The target is a PadR N-terminal domain-containing transcription regulator from Gemmatimonadota, or possibly one domain of it. Its site centres on arginine-bearing strands, flanked by helices and loops.

The target sequence is: MGGTSYLGEFEHMVLAAVLRLGQQAYGSAIIREIQRETGRRVPSGSLSVTLDRLETKGHLRSRMGSPDPNRGGRPKRFVTVTEAGLQAIREARTAMLNLWSGLETRLDQS

The binder is an antibody Fv, which starts as: VH: EVQLVESGGGLVQPGRSLRLSCTASGFTLSKYYMDWVRQAPGKGLEWVAEIMNNALSIHTEYAESVKGRFTISRDDSKSIVYLQMNSLRTEDTALYYCTRQESVPIGGKFYDAMDVWGKGTTVTVSS VL: DIQMTQSPSSVSASVGDRVTITCRASQSVSSYLNWYQQKPGKAPKLLIYKASILHSGVPSRFSGSGSGTDFTLTISSLQPEDFASYFCQQSNFHKLTFGGGTKVEME

In silico complex, binder last:
Amino acid sequence: MGGTSYLGEFEHMVLAAVLRLGQQAYGSAIIREIQRETGRRVPSGSLSVTLDRLETKGHLRSRMGSPDPNRGGRPKRFVTVTEAGLQAIREARTAMLNLWSGLETRLDQS
Amino acid sequence: EVQLVESGGGLVQPGRSLRLSCTASGFTLSKYYMDWVRQAPGKGLEWVAEIMNNALSIHTEYAESVKGRFTISRDDSKSIVYLQMNSLRTEDTALYYCTRQESVPIGGKFYDAMDVWGKGTTVTVSS
Amino acid sequence: DIQMTQSPSSVSASVGDRVTITCRASQSVSSYLNWYQQKPGKAPKLLIYKASILHSGVPSRFSGSGSGTDFTLTISSLQPEDFASYFCQQSNFHKLTFGGGTKVEME
């Protein structure tokens, strides 16, 4: 699995949120992190589909956390960014910043 | 040749510390998760710790029996993995193996398995 | 933590026998189940990953099956070099866990 798949905007946001959360990157934490930093609301079903897609692309890996007696034994799904995922987000960030080059001043002017 | 060589074992008293080293050769350490697994004399295998290869932050996991006392770390530039063992107890007596996790992508998932093992280094904790 | 229960703890067998070892997980580990072989005085070796896939160089008399909580390792015709201990190990959950082991010894 690998290739030249492009990151969608939301995939980019998800990978960044996972990197920011470190070892604590699981579903609801990712949703809260994206909302905190960007204001974008994230439906849980949309996140789940995106996490699956990113893992299929080889950009994420997942393992379950320990069973949690306080949650009826339901474990959280923890995700980490792979080396390929890190490369993908670096490339996406660079491309986007290249497009922004020279626009910030123009956008701030009325 | 892919190889893992453990060192640093020995005889120590309870409450003391030891640092184990695992020297990797024949592969790029930074591409792999690495684990420590121990085996007490005449007993089965017990997973001890894992260190992941996330370059932006270090992800580690520990068995409950060693959490707070042991620290796994890696120096990818030297191709070495460490296990710092503090507050040692007699039940920590074991042969300690260093292992490499191979991640095989199948059907959009990663399947991890310990495909390379060292010969181990013996730690004896006794008064 | 996920408990891995292996049975039997030992089995006496003769060359040519079919040997079956079972492994049960306390929660579903999907197909994230590995088998290792350990000969006396040696480090373990990977036999099977993803429940049923033979690691490179493993003879075809070894097979694995199962998914979820119940798994088996089968040696279809035991050879002299197969007298060893066998361990299952799950990798679905962060805190990796091994089964207690099964010693296959000469009758």

Binder residues are marked HC (heavy chain) or LC (light chain) and numbered sequentially along each chain; unmarked residues belong to the target. All structures and binding changes described here are computed rather than measured.

Initially, HC Y33, HC E50, HC S103 and HC D112 gather around target R61 and R63. HC L56 rests on the helical residues L19 and L86, while the light chain follows M64 and the loop beyond it. Each step alters the best design so far, called the reference.

The first step is HC N54->D + LC F93->Y. The asparagine, in CDR-H2, grazes L19 and V81, and the phenylalanine, in CDR-L3, lies against M64 and P75. Versus the reference, the pair is predicted to bind far worse and is dropped. No reliable pose emerges, and neither swap can be blamed individually.

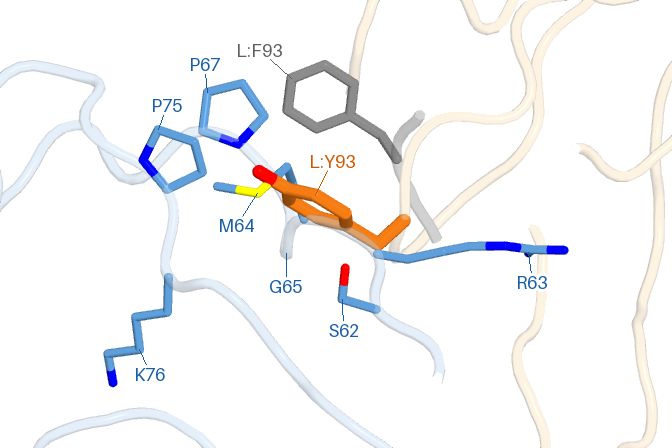
LC F93->Y is laid onto the earlier pose near M64 and P75, with the old side chain gray, the new one orange and target residues blue. Throughout, dashed lines are the polar contacts of just the one model drawn; some don't hold up in repeat predictions, and the text doesn't count them.

Next comes HC Y33->F + LC S91->T. The CDR-H1 tyrosine lies against R61 and hydrogen-bonds to it and T80, while the CDR-L3 serine only brushes R63. These swaps leave the modelled hold far looser and are discarded. The variant cannot be placed with confidence; losing the tyrosine hydroxyl is a plausible cause, though it is not tested alone.

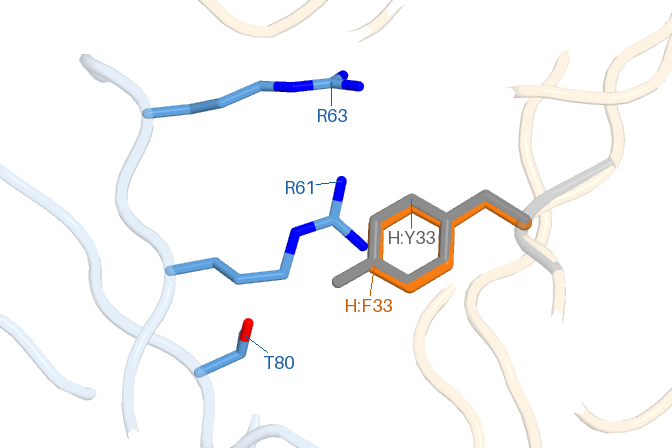
HC Y33->F is overlaid on the earlier pose beside R61, R63 and T80.

In HC L56->W + LC H94->L, the outgoing CDR-H2 leucine touches L19 and L86. The CDR-L3 histidine meets R63 and F78 and pairs its backbone with that of M64. For predicted binding the combination is beneficial, and it becomes the reference. HC W56 keeps the helix contacts and adds a hydrogen bond to the L19 backbone, while LC L94 keeps the histidine's contacts and also packs against M64. Nearby, HC H59 leaves G22, Q23 and T80 for F78, and the HC I58 backbone bonds to Q23. Fuller nonpolar burial may explain the gain, but either swap could be responsible.

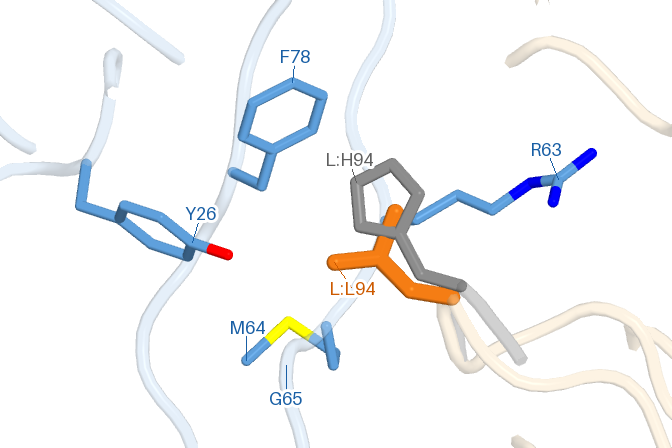
LC H94->L is shown with R63, M64 and F78.

LC F93->M replaces the ring lying on M64 and P75 with a flexible chain. This variant is predicted to engage the target less strongly than the reference and is set aside. Methionine retains M64 but loses P75, and LC Q27 parts from P67. Aromatic rings pack well against proline, which probably suits this loop.

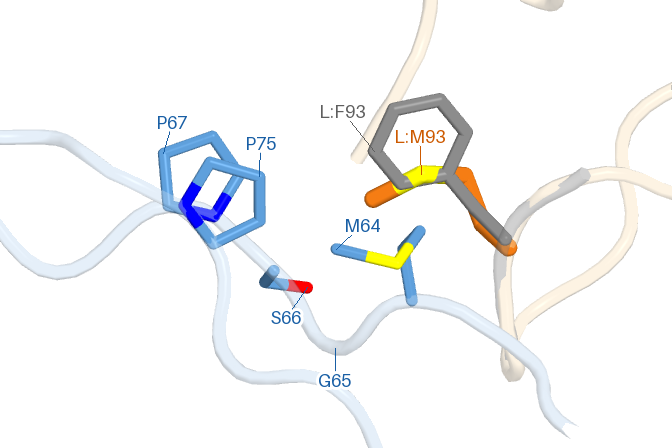
LC F93->M is shown near M64, P67 and P75.

HC K31->Y concerns a CDR-H1 lysine with no persistent target contact. Computed binding worsens greatly, so the lysine stays. The variant has no dependable pose, and the contacts do not explain the loss.

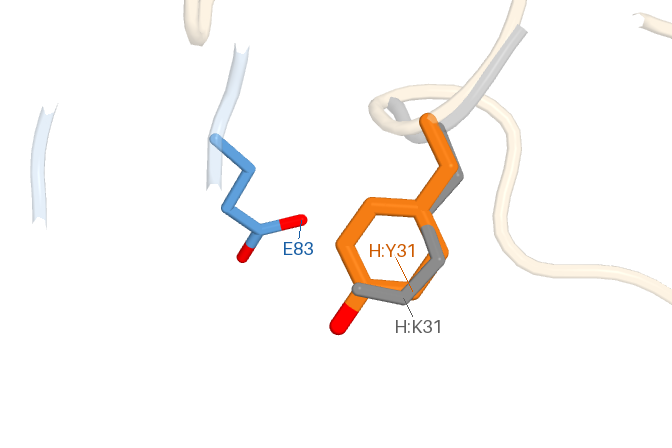
HC K31->Y is placed on the earlier pose near E83.

LC L94->Y revisits the leucine that sits among R63, M64 and F78. Versus the reference, it is expected to bind far worse, and leucine is retained. No pose is trustworthy. Since both histidine and leucine fit here, the longer tyrosine may crowd the site and disturb the backbone pairing with M64.

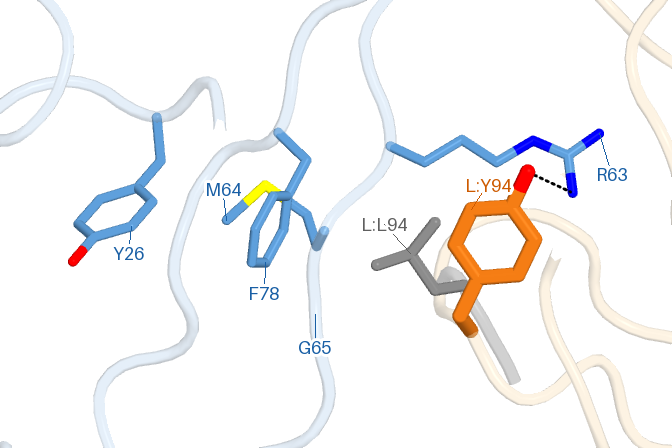
LC L94->Y appears with Y26, R63, M64 and F78.

HC M52->R puts a charge in place of a CDR-H2 methionine that leans on F78. The swap leaves the predicted hold tighter and joins the reference. The arginine gives up F78 and lies close to the like-charged R63, so its own contacts do not explain the gain. The benefit may be indirect: HC H59 returns from F78 to Q23 and T80, and the backbone bond to Q23 passes from HC I58 to framework residue HC T60.

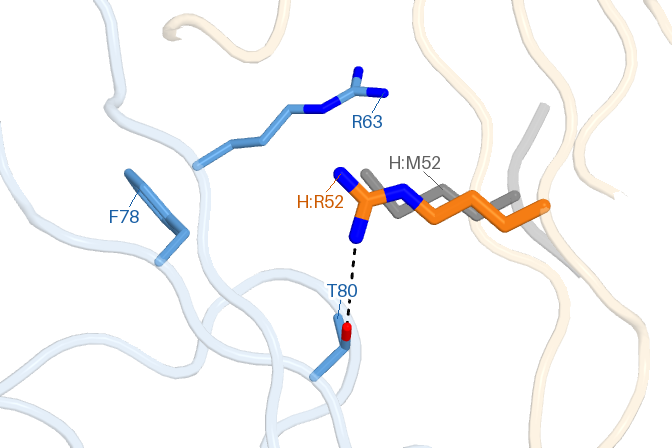
HC M52->R is shown beside R63, F78 and T80.

HC A113->G trims a CDR-H3 alanine that makes no lasting contact with the target. For modelled binding this is inconsequential, and the reference stands. Glycine makes no lasting contact either, suggesting that the methyl group contributes little.

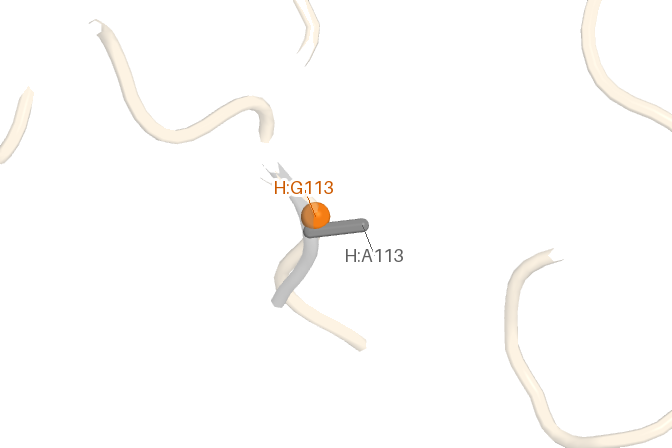
HC A113->G is shown with no target residue close enough to draw.

HC H59->D + LC N92->Y changes the CDR-H2 histidine resting on Q23 and T80, and a CDR-L3 asparagine whose backbone bonds to that of M64. The variant is computed to engage less strongly and is not kept. HC D59 touches Q23 but loses T80, whereas LC Y92 preserves the backbone bond and adds packing against M64. This makes the smaller, charged aspartate the likelier cause.

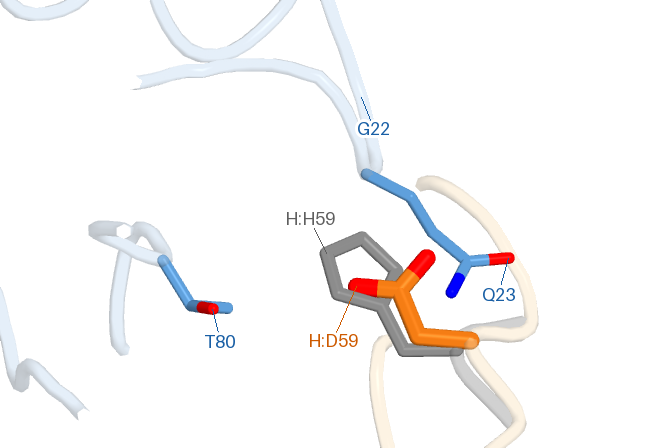
HC H59->D is shown with G22, Q23 and T80.

LC N92->Y + LC F93->Y alters neighbours, the first bonded to the M64 backbone and the second covering M64 and P75. Predicted binding holds about level, leaving the reference unchanged. Those contacts survive, and LC Y92 again packs against M64. Tolerance of these tyrosines points toward HC H59->D and HC N54->D in the earlier paired losses, although the backgrounds differ.

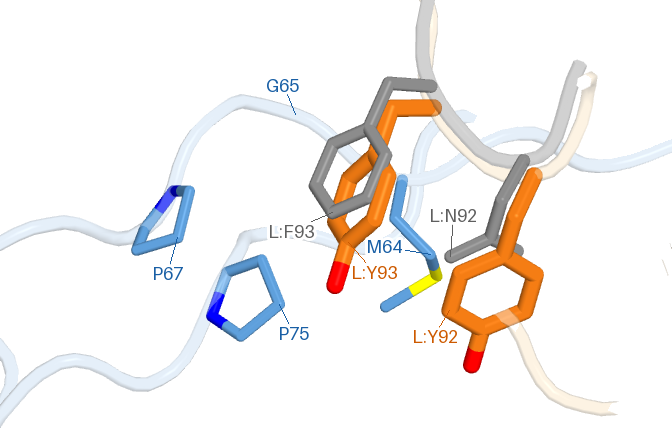
LC N92->Y + LC F93->Y appears alongside M64, P67 and P75.

HC S57->T adds a methyl group to a CDR-H2 serine without a stable target partner. The variant is predicted to bind about as well as the reference and is not adopted. Threonine reaches G22, and the HC I58 backbone bonds to Q23, but these additions apparently bring little net benefit.

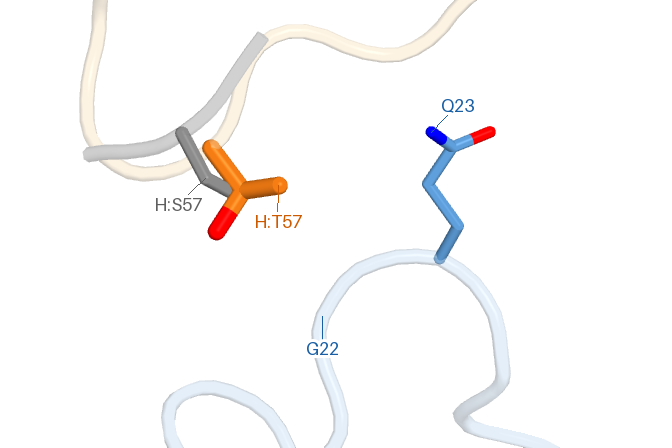
HC S57->T is shown next to G22 and Q23.

HC Y33->K replaces the tyrosine that, in the current reference, both lies against R61 and hydrogen-bonds to it. The swap leaves the computed hold far looser and is rejected. Lysine brings positive charge close to R61, and the salt bridge from HC E50 to R63 disappears. Repulsion and the missing tyrosine contacts probably outweigh a new bond from the LC S91 backbone to R63 and the relief of like-charge pairings elsewhere.

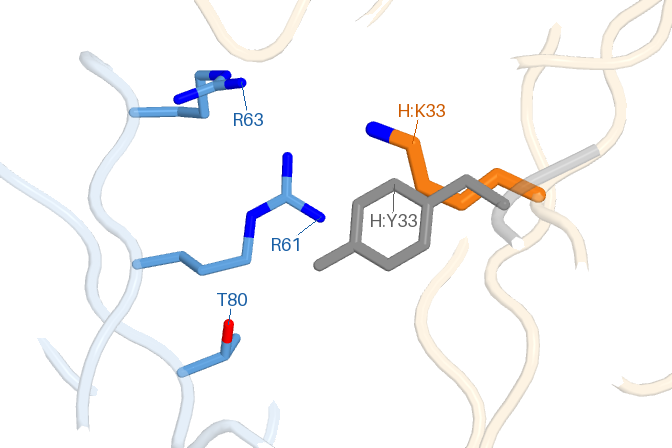
HC Y33->K is shown among R61, R63 and T80.

HC Y33->E + HC R52->Q makes that same partner of R61 acidic and neutralises the arginine beside R63. For predicted binding this is very harmful, and neither swap is kept. Glutamate forms a salt bridge with R63 instead of engaging R61, glutamine only skims R63 and T80, and HC K109 loses its salt bridge to E55. The swaps are not separated, but every variant lacking HC Y33 fares badly, suggesting that charge cannot replace its ring and hydroxyl.

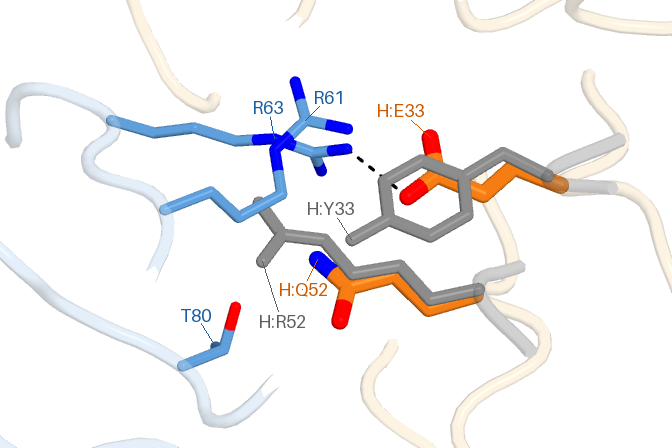
HC Y33->E + HC R52->Q appears with R61, R63 and T80.

HC R52->D reverses the charge next to R63. The variant is modelled to engage far less strongly, so arginine remains. Aspartate finds no steady partner, the pose shifts, and HC H59 and HC T60 lose their contacts with T80 and Q23 respectively. As with the comparison against methionine, this position may matter more for seating CDR-H2 than for matching the nearest charge.

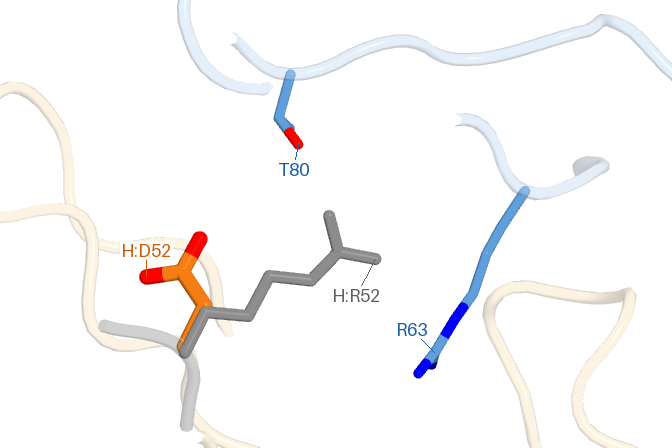
HC R52->D is shown near R63 and T80.

HC W56->Y exchanges the tryptophan that covers L19 and L86 and bonds to the L19 backbone. Expected binding is essentially unchanged, and tryptophan stays. Tyrosine packs against L19, V81 and L86 and bonds to the V81 backbone instead, while HC H59 gains contact with G22. Either ring seems able to combine nonpolar cover with a hydrogen bond.

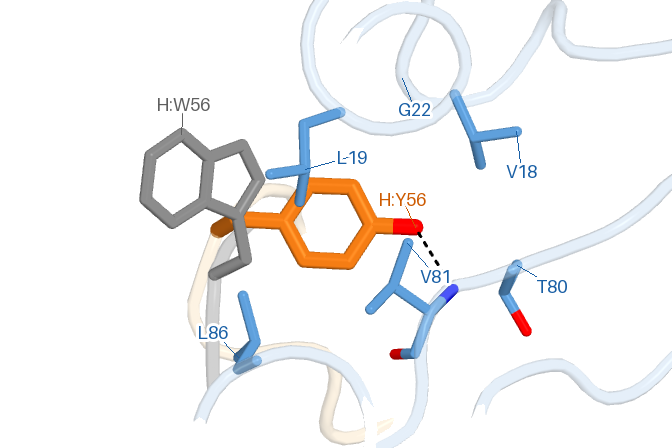
HC W56->Y is shown with L19, V81 and L86.

LC Q27->T shortens a CDR-L1 glutamine that touches P67. Versus the reference, it is predicted to bind about equally well and is not carried forward. Threonine loses P67 while LC F93 gains G65, so the glutamine's contact appears dispensable or readily offset.

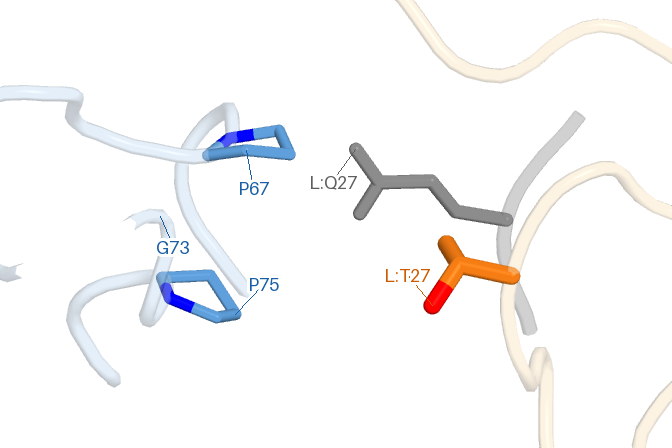
LC Q27->T is shown near P67, G73 and P75.

The best design overall carries HC M52->R + HC L56->W + LC H94->L. Its interface is confidently modelled, and it is predicted to bind far better than the start.

Its sequence is: VH: EVQLVESGGGLVQPGRSLRLSCTASGFTLSKYYMDWVRQAPGKGLEWVAEIRNNAWSIHTEYAESVKGRFTISRDDSKSIVYLQMNSLRTEDTALYYCTRQESVPIGGKFYDAMDVWGKGTTVTVSS VL: DIQMTQSPSSVSASVGDRVTITCRASQSVSSYLNWYQQKPGKAPKLLIYKASILHSGVPSRFSGSGSGTDFTLTISSLQPEDFASYFCQQSNFLKLTFGGGTKVEME

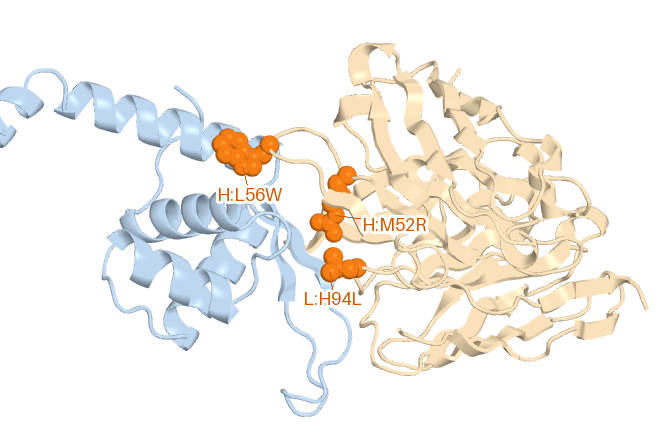
The whole final complex shows the target in pale blue, the binder in pale orange and the side chains that differ from the start as orange spheres.

The predictions favor a binder that meets R61 and R63 with tyrosine at HC 33, supported by the acidic HC E50 and HC D112. Those acids are never varied, nor are HC S103, HC K109 and HC F110, so their importance is inferred from contacts alone. On one flank, the L19 and L86 patch suits an aromatic hydrogen-bond donor at HC 56, with arginine preferred at HC 52 and probably histidine at HC 59. On the other, the models favor backbone pairing with M64, an aromatic ring at LC 93 against P75, and a moderately sized side chain such as leucine at LC 94.

They disfavor replacing HC Y33, placing tyrosine at HC 31 or LC 94, and adding acids merely because the site is rich in arginine, most clearly at HC 52. The swaps tried at HC 57, HC 113, LC 27 and LC 92 appear tolerated but offer no predicted gain.